A nanobody against a bacterial Rieske domain-containing protein

A cysteine sits beside a histidine near the end of a strand in the target, a bacterial Rieske domain-containing protein. The site considered here covered that strand and several nearby loops. All structures were computed, and whether a change raised or lowered binding was a prediction that no experiment checked.

Target sequence: MSLRAFRPGDEAPELERQGKRLVQVCPLEALPVGAVAVVHFDGEDVALVHCREGLFALSNRCAHQHVSVLAAGSLEGLSLRCPRHGWRYDLRTGKALEGSGCLPVYEVQCHKGWIYVERPAEGKPWG

Starting nanobody: QVQLQESGGGLVQAGGSLRLSCATSTHDLEDYAMAWFRQAPGKEREFVAVLSPGTGYTDYANSVKNRFTISRDNAKNTVYLQMNSLKPEDTAVYYCAAVTLTRNPRKPEDYANWGQGTQVTVSS

This is the structural model for those sequences.
């Protein structure tokens, strides 16, 4: 499920936290606990995860074949299992717990009822 | 940048209860991951409990699960640690810590702001 798409030049409220810029994505209520959704940035799809332990964000591209499908996978505690070949990634680090690779991870924060996500860097290499 | 001041420590008998408070200087307390850590003499600082920013989710070290409760009162800009069924091994200096972003809320290295600590001593 796609929560939001950012096109080049789109503006949204931002936060600066510890030298990183986070952009407003959606109300917290739009992503209930247990939900996984996609945020589309120019050049990167981000899987946004709301689990009991908090909010997490990582690249939606599975490292196996660079397909943007991770959010369609299964949430298993603090990990997300890709639906294609069952590779499983740690939400905190992006590192494969089963399979191979390390997915980019992004900062995420809830501020005054809104979810903010670190905007991916331009020109980001695939995963 | 955020100032933290712990209070409520003291001497208590095993099986007893104590509530620690962490007064904060921020008016945006819910924007912080707020945590309690503790350090016994000769040991490393260990994770006790954390309360997530915004959502307010909690996590606890296994050694304190079901005995300790972290909470916050945003109107008073204060975080609490309710400690029940205290044991002698809970004896330590307890520290409040805060940070706006962390991917590893159990790691003391991730926290930018710390209080001075309050001593809790549990006698057998």
């Amino acid at each position: 499920m796609s929560l939001r798409a950012f096109r080049p030049g789109d503006e949204a409220p931002e936060l600066e936290r510890q030298g990183k810029r986070l952009v407003q994505v959606c109300p917290l209520e739009a992503l209930p606990v247990g939900a996984v959704a996609v945020v589309h940035f120019d050049g990167e799809d981000v899987a946004l995860v709301h689990c009991r332990e908090g909010l997490f964000a990582l690249s939606n591209r599975c490292a196996h074949q660079h397909v943007s499908v991770l959010a369609a996978g299964s949430l298993e505690g603090l990990s997300l299992r890709c639906p294609r070949h069952g590779w499983r990634y740690d939400l905190r680090t992006g590192k494969a717990l089963e399979g191979s690779g390390c997915l980019p991870v992004y900062e995420v924060q809830c501020h005054k009822g809104w979810i903010y996500v670190e905007r991916p860097a331009e020109g980001k290499p695939w995963g | 940048q955020v100032q933290l001041q712990e209070s409520g420590g003291g001497l208590v008998q095993a099986g007893g209860s104590l509530r620690l408070s962490c007064a904060t200087s921020t008016h945006d307390l819910e924007d912080y991951a707020m945590a309690w850590f503790r350090q016994a003499p000769g040991k490393e600082r260990e994770f006790v409990a954390v309360l997530s920013p915004g959502t307010g989710y909690t996590d606890y070290a296994n050694s304190v699960k079901n005995r300790f409760t972290i909470s916050r009162d945003n109107a008073k800009n204060t975080v609490y640690l309710q400690m029940n069924s205290l044991k002698p091994e809970d004896t330590a200096v307890y520290y409040c810590a805060a940070v706006t972003l962390t991917r590893n809320p159990r790691k003391p290295e991730d926290y930018a702001n710390w209080g001075q600590g309050t001593q809790v001593t549990v006698s057998s």

Residues are numbered sequentially along each chain, not by an antibody scheme. Every mutation was in the binder. Each variant was built on and compared with the reference, meaning the best design so far, and its mutations were kept only if it became the new reference.

1. Gly54 to Thr and Tyr57 to Phe, both in CDR2. The glycine had only grazed target Cys110, while the tyrosine hydrogen-bonded to target His50 and lay against His50, Arg52 and Glu53. The modelled interface improved, and this variant became the reference. Thr54 packed against target Leu28 and Cys110, as binder Thr55 left Leu28. Phe57 kept Arg52 and Glu53 but lost His50. The threonine probably filled space that glycine had left empty, though the two mutations were not separated.

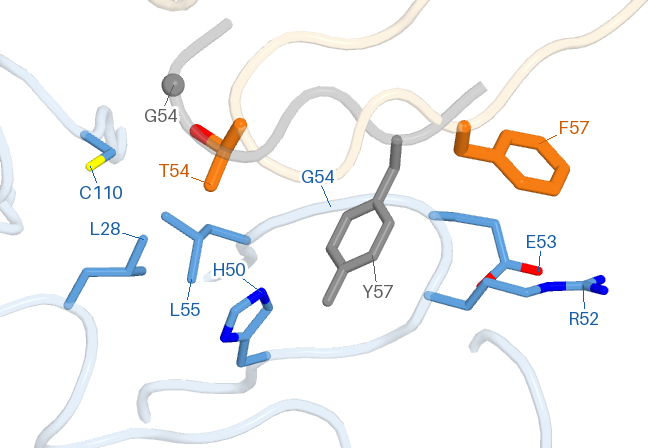
Tyr57 to Phe and Gly54 to Thr near target Leu28, His50, Arg52, Glu53 and Cys110, with old side chains gray, new ones orange and target residues blue. Throughout, dashed lines are the polar contacts of just the one model drawn; only those that persist from model to model count as bonds in the text.

2. Thr55 to Asp in CDR2 and Leu101 to Tyr in CDR3. Thr55 rested on target Arg52 and hydrogen-bonded to its backbone. Leu101 touched target Arg17, Gln18 and Glu107, with a backbone hydrogen bond to Gln18. The pair was predicted to be very harmful, and no reliable binding pose emerged. Aspartate may have been repelled by target Glu53, or the tyrosine hydroxyl may have lacked a partner.

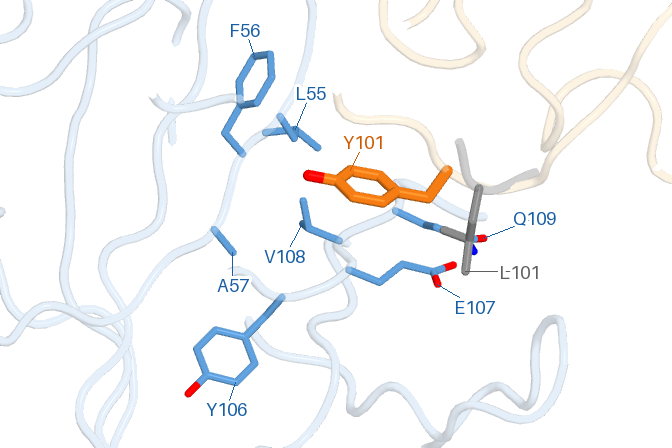
Leu101 to Tyr beside target Leu55, Tyr106, Glu107 and Val108.

3. Phe57 to Leu and, in CDR3, Val99 to Ile. The phenylalanine lay on target Arg52 and Glu53, and the valine just reached target Gln18. The modelled interface deteriorated. Leu57 kept the same partners and Ile99 packed against Gln18, so the contacts did not explain the loss. A flat ring may cover those long target side chains better than leucine does.

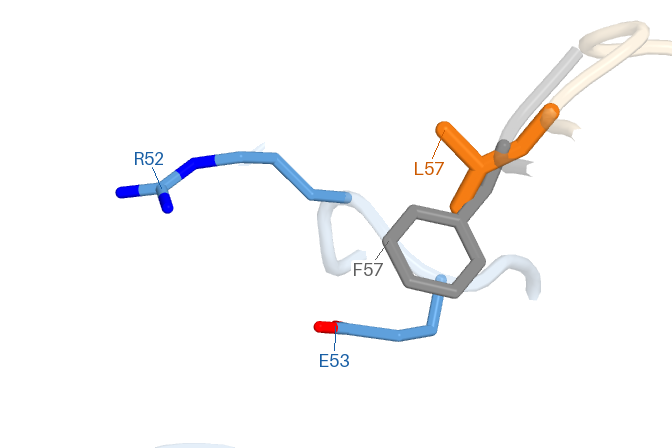
Phe57 to Leu beside target Arg52 and Glu53.

4. Ser52 to Arg, Thr100 to Glu and Leu101 to Asn. Ser52, in CDR2, brushed target Glu53. Thr100 packed on target Arg17 and hydrogen-bonded to Gln18, and Leu101 touched both of these and Glu107. The modelled interface deteriorated severely, leaving no trustworthy pose. Although the new charges looked complementary to Glu53 and Arg17, they may not have fitted, and asparagine removed a nonpolar contact surface.

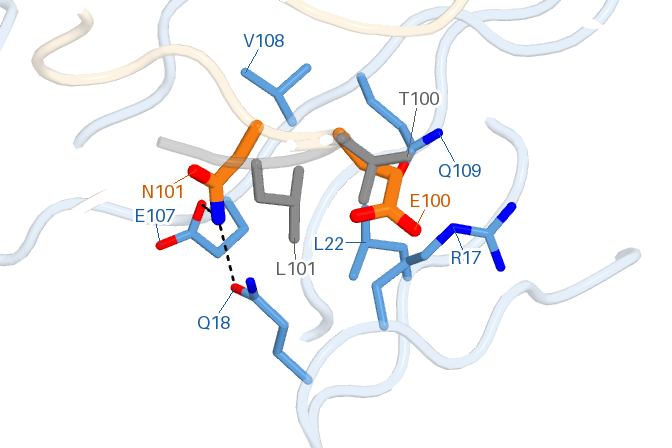
Leu101 to Asn and Thr100 to Glu near target Arg17, Gln18, Glu107 and Gln109.

5. Asp31 to His, Ser52 to Arg and Leu101 to His. Asp31, in CDR1, had a backbone hydrogen bond to target Gln109, and both touched and hydrogen-bonded to His111. Ser52 was at the edge of target Glu53, and Leu101 lay among Arg17, Gln18 and Glu107. This set was predicted to be strongly harmful, with the binder's placement uncertain. Crowding at 31 or 52, or polarity at 101, could have been responsible.

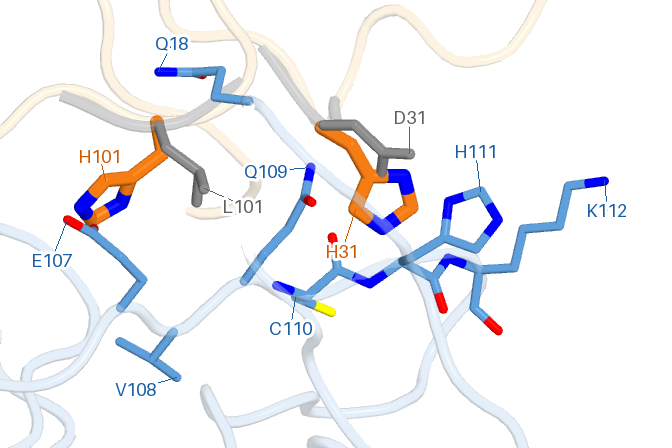
Leu101 to His and Asp31 to His, overlaid on the reference pose, near target Gln18, Glu107, Gln109 and His111.

6. Thr55 to Arg and Leu101 to Asn. The threonine bonded to the backbone of target Arg52, and the leucine packed on target Arg17, Gln18 and Glu107. A large deterioration followed in the model, which could not settle on a pose. Arginine would have put a positive charge next to target Arg52, and asparagine was probably a poor stand-in for a nonpolar side chain.

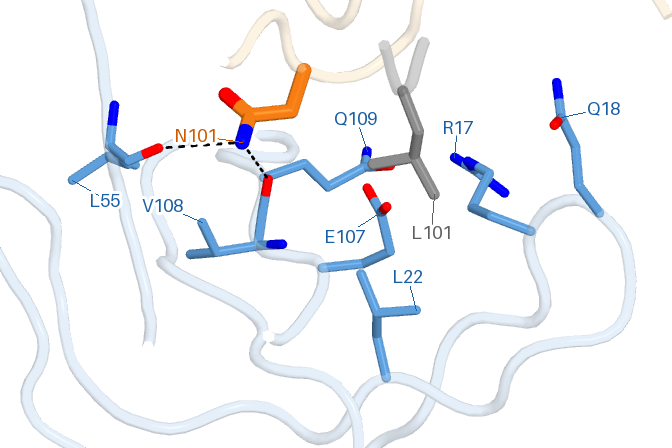
Leu101 to Asn among target Arg17, Gln18, Leu22 and Glu107.

7. Ser52 to Ala and Thr54 to Asn. The serine made marginal contact with target Glu53, while the threonine packed against target Leu28 and Cys110. These mutations were predicted to be harmful. Ala52 still skimmed Glu53, and Asn54 kept Cys110 but no longer touched Leu28. That lost packing was the likeliest cause, since threonine offers leucine a methyl group that asparagine lacks.

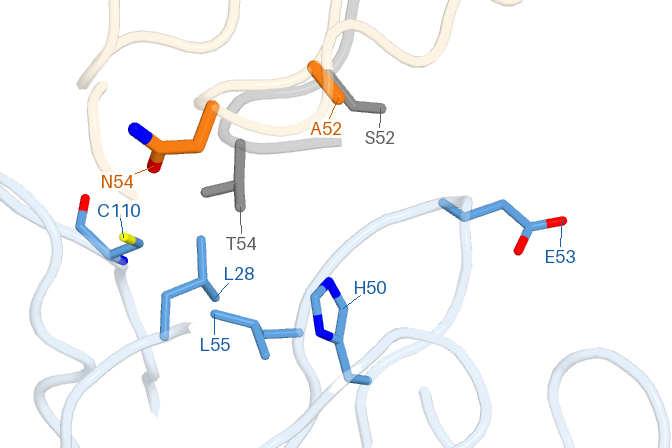
Thr54 to Asn and Ser52 to Ala near target Leu28, Glu53 and Cys110.

8. Thr55 to Gln, Phe57 to Met and Val99 to Tyr. Thr55 and Phe57 both lay against target Arg52, the ring also covering Glu53, and Val99 was barely within reach of target Gln18. The modelled interface deteriorated sharply, and no dependable complex was found. Two flexible side chains may have held the target's Arg52 loop less well than a short hydroxyl and a rigid ring.

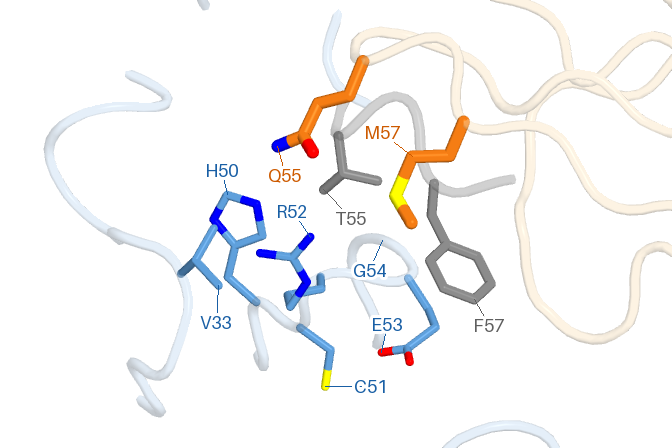
Thr55 to Gln and Phe57 to Met beside target His50, Arg52 and Glu53.

9. Asp31 to Leu, Phe57 to Leu and Val99 to Lys. Asp31 bonded to target Gln109 and His111, Phe57 covered Arg52 and Glu53, and Val99 grazed Gln18. The prediction was that the combination was highly harmful, and its pose was unresolved. Leu57 had still allowed a pose in variant 3, which suggested that losing the polar side chain at 31, or placing lysine at 99, added to the damage.

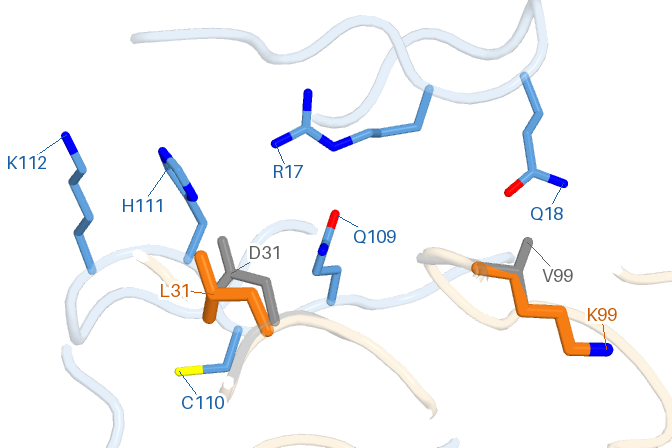
Asp31 to Leu and Val99 to Lys, overlaid on the reference pose, near target Arg17, Gln18, Gln109 and His111.

10. Asp31 to Trp, Thr54 to Trp and Thr55 to Asn. These small residues had touched target Gln109 and His111, Leu28 and Cys110, and Arg52, respectively. The modelled interface deteriorated so far that no pose could be trusted. Two tryptophans were probably too bulky for the space around target Cys110.

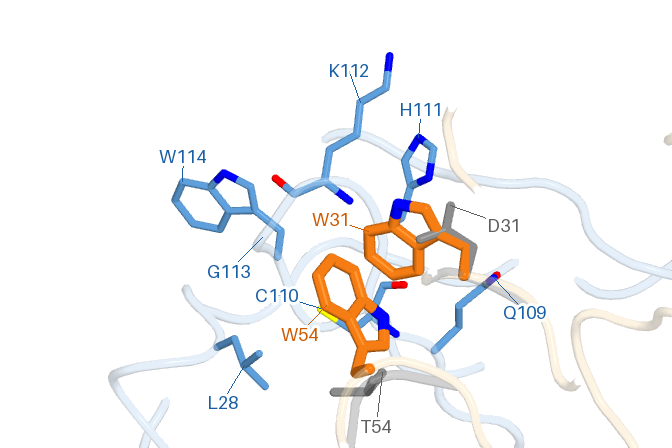
Asp31 to Trp and Thr54 to Trp, overlaid on the reference pose, near target Leu28, Cys110, His111 and Lys112.

11. Asp31 to Glu, Thr100 to Asn and Arg103 to Leu. Asp31 hydrogen-bonded to target His111 and Gln109, and Thr100 to Gln18, while Arg103 in CDR3 rested on target Val105. Together they were predicted to be very harmful, and the binder had no convincing position. The first two changes were chemically mild, but hydrogen bonds depend on reach, and the loss of arginine may also have mattered.

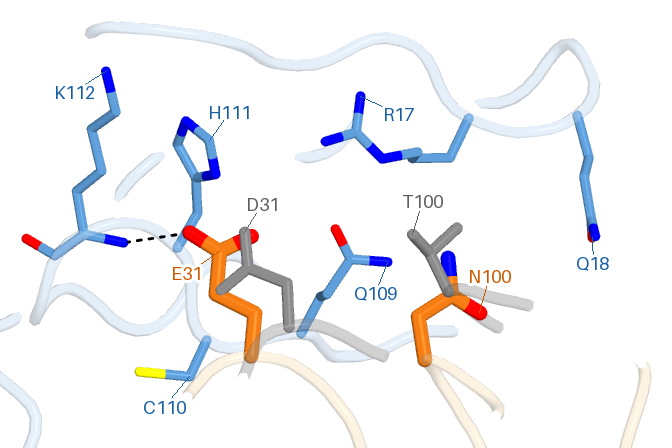
Asp31 to Glu and Thr100 to Asn near target Arg17, Gln18, Gln109 and His111.

12. Thr55 to Leu, Phe57 to Val and Leu101 to Ile. The first two residues lay along the target's Arg52 loop, and the third touched target Arg17, Gln18 and Glu107. In the model the interface deteriorated badly, with no credible pose. Nonpolar character alone was not enough, perhaps because position 55 lost its hydroxyl, 57 lost its ring and 101 branched closer to the backbone.

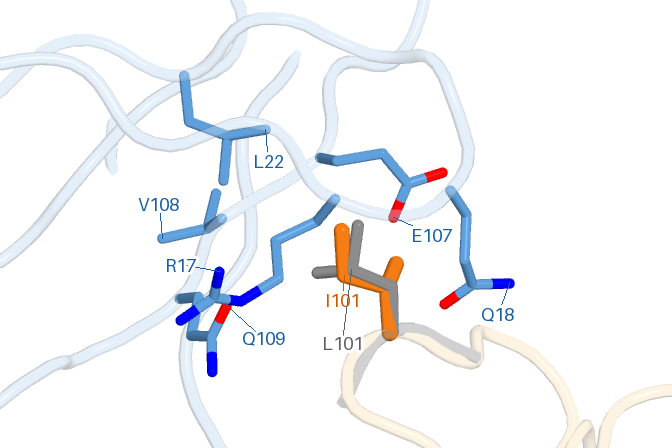
Leu101 to Ile among target Arg17, Gln18, Leu22 and Glu107.

13. Phe57 to Tyr, Thr100 to Ala and Leu101 to Phe. Phe57 packed on target Arg52 and Glu53. Thr100 and Leu101 both touched target Arg17 and hydrogen-bonded to Gln18, with the leucine also reaching Glu107. The set was predicted to be helpful and was carried forward as the reference. Tyr57 added a hydrogen bond to target Arg52, and binder Ser52 settled against Glu53. Ala100 packed on target Gln109, and Phe101 on Glu107 and Val108. These CDR3 residues had traded Arg17 and Gln18 for the strand, which plausibly offered firmer support, although no mutation could be credited alone.

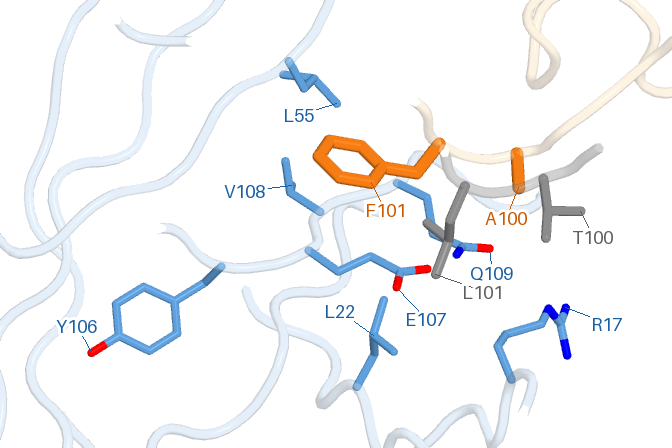
Leu101 to Phe and Thr100 to Ala near target Arg17, Glu107, Val108 and Gln109.

14. Thr54 to Lys, Thr55 to Leu and Tyr57 to Lys. Thr54 packed on target Leu28 and Cys110 and now also hydrogen-bonded to His50. Thr55 and Tyr57 each touched and bonded to target Arg52. The modelled interface deteriorated greatly and yielded no reliable pose. All three hydroxyls were gone, and the lysines may have been repelled by Arg52.

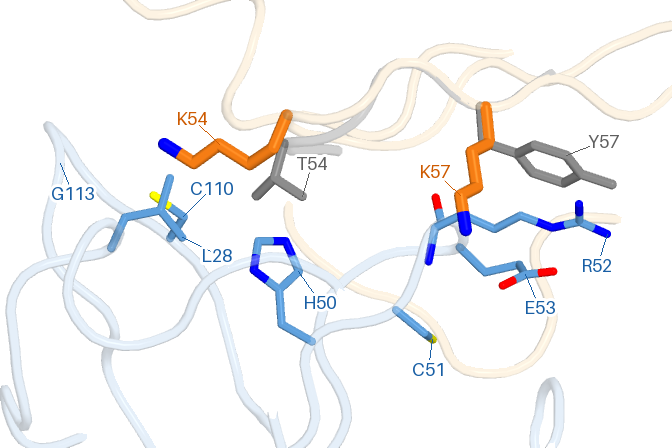
Thr54 to Lys and Tyr57 to Lys, overlaid on the reference pose, near target Leu28, His50, Arg52 and Glu53.

15. Asp31 to Ser, Ala100 to Lys and, in CDR3, Ala112 to Arg. In this reference, Asp31 touched target Cys110 and His111 and bonded to the Lys112 backbone. Ala100 rested on target Gln109, and Ala112 brushed Gln18. The modelled interface improved, making this variant the reference. Ser31 packed on target Cys110, and both it and Lys100 hydrogen-bonded to that residue's backbone. Lys100 also kept Gln109 and bonded to His111, while Arg112 packed against target Gln18. Binder Asp28 exchanged its salt bridge with target Lys112 for packing and a bond to its backbone, and binder Arg103 gained a backbone hydrogen bond to target Arg92. The small serine may have made room for lysine to reach the strand, but the effects were not isolated.

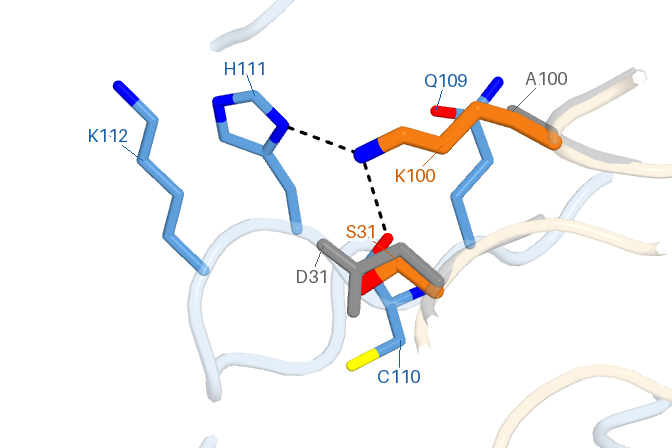
Asp31 to Ser and Ala100 to Lys beside target Gln109, Cys110, His111 and Lys112.

16. Asp28 to Asn, Ser52 to Leu and Phe101 to Tyr. Asp28, in CDR1, lay against target Lys112 and bonded to its backbone. Ser52 touched target Glu53, and Phe101 packed on Glu107 and Val108. The variant was predicted to be severely harmful and could not be placed with confidence. Tyr101 had also appeared in variant 2, so its hydroxyl may be unwelcome, though lost charge at 28 or bulk at 52 were also possible causes.

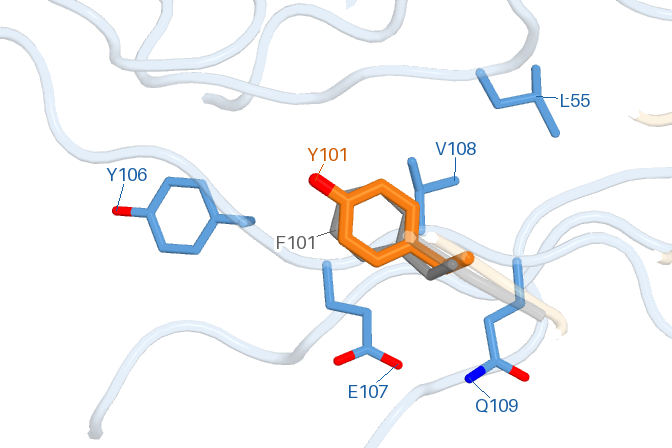
Phe101 to Tyr, overlaid on the reference pose, near target Leu55, Glu107 and Val108.

17. Ser52 to Tyr, Arg103 to Tyr and Arg112 to His. Ser52 sat against target Glu53, and Arg112 against target Gln18. Arg103 packed on target Arg92 and Val105 and made backbone-mediated hydrogen bonds with Arg92. The modelled interface deteriorated heavily, and the pose was left undetermined. Rings probably could not mimic arginine's flexible reach, and tyrosine may have crowded position 52.

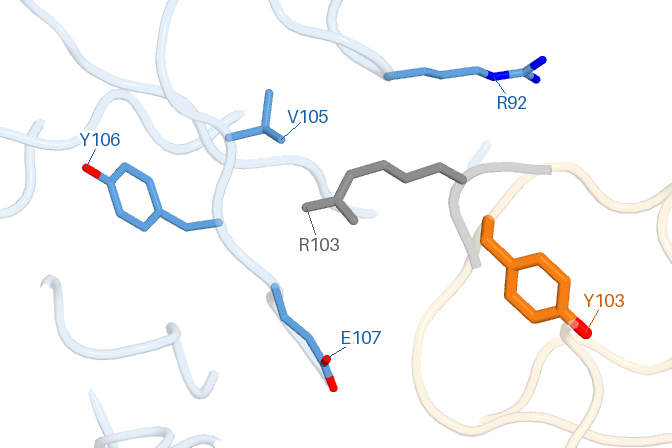
Arg103 to Tyr, overlaid on the reference pose, near target Arg92, Val105 and Glu107.

18. Asp28 to Trp, Arg103 to Trp and Arg112 to Tyr. The old residues had engaged target Lys112, Arg92 and Val105, and Gln18, respectively. These mutations were predicted to be extremely harmful, and no believable pose remained. Large aromatics likely suited these mostly polar surroundings less well than the charged side chains they replaced.

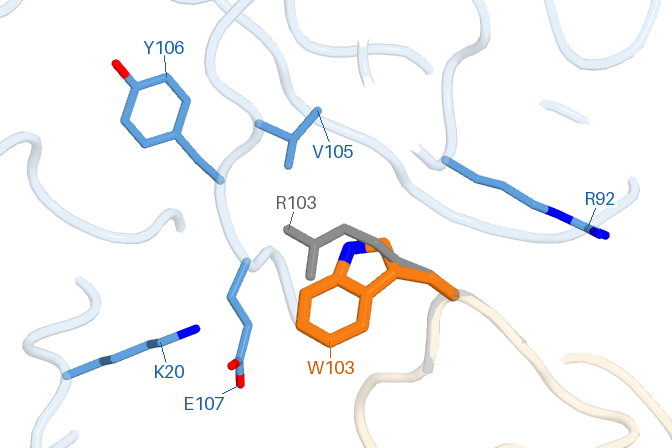
Arg103 to Trp, overlaid on the reference pose, near target Lys20, Arg92 and Val105.

The best design was variant 15, with a confidently modelled interface and far better predicted binding than the start. It carried Gly54 to Thr, Leu101 to Phe, Asp31 to Ser, Thr100 to Lys (by way of alanine) and Ala112 to Arg, with position 57 back at tyrosine.

Final nanobody: QVQLQESGGGLVQAGGSLRLSCATSTHDLESYAMAWFRQAPGKEREFVAVLSPTTGYTDYANSVKNRFTISRDNAKNTVYLQMNSLKPEDTAVYYCAAVKFTRNPRKPEDYRNWGQGTQVTVSS

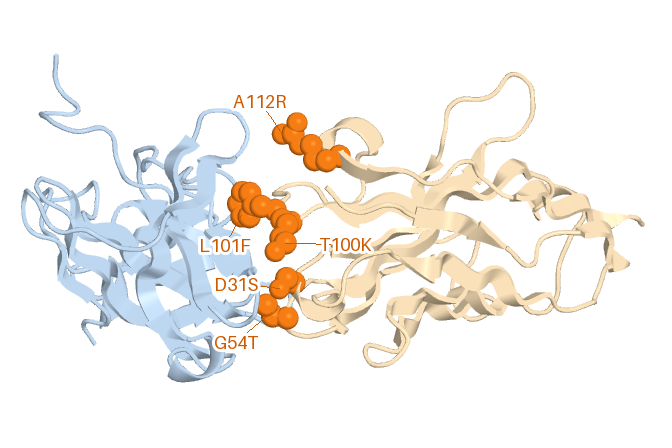
The whole final complex, with the target pale blue, the binder pale orange and side chains that differ from the start as orange spheres.

The predictions favored a binder that followed the target strand from Glu107 to His111. That meant phenylalanine at binder position 101 against Glu107 and Val108, and a small serine at 31 with a long lysine at 100, both bonding to the Cys110 backbone. In CDR2 they favored threonine at 54 against target Leu28 and Cys110, threonine at 55 bonding to the Arg52 backbone, and an aromatic ring at 57 over Arg52 and Glu53, with serine retained at 52. Binder Asp28, Arg103 and Arg112 completed the modelled interface at target Lys112, Arg92 and Gln18.

The predictions disfavored larger side chains at binder positions 31 and 52, long or bulky ones at 54, every replacement tried at 55, non-aromatic residues at 57, polar groups or isoleucine at 101, and aromatics at 28, 103 and 112. Because every variant combined mutations, these preferences were inferred from groups of changes and remain unproven for any single residue.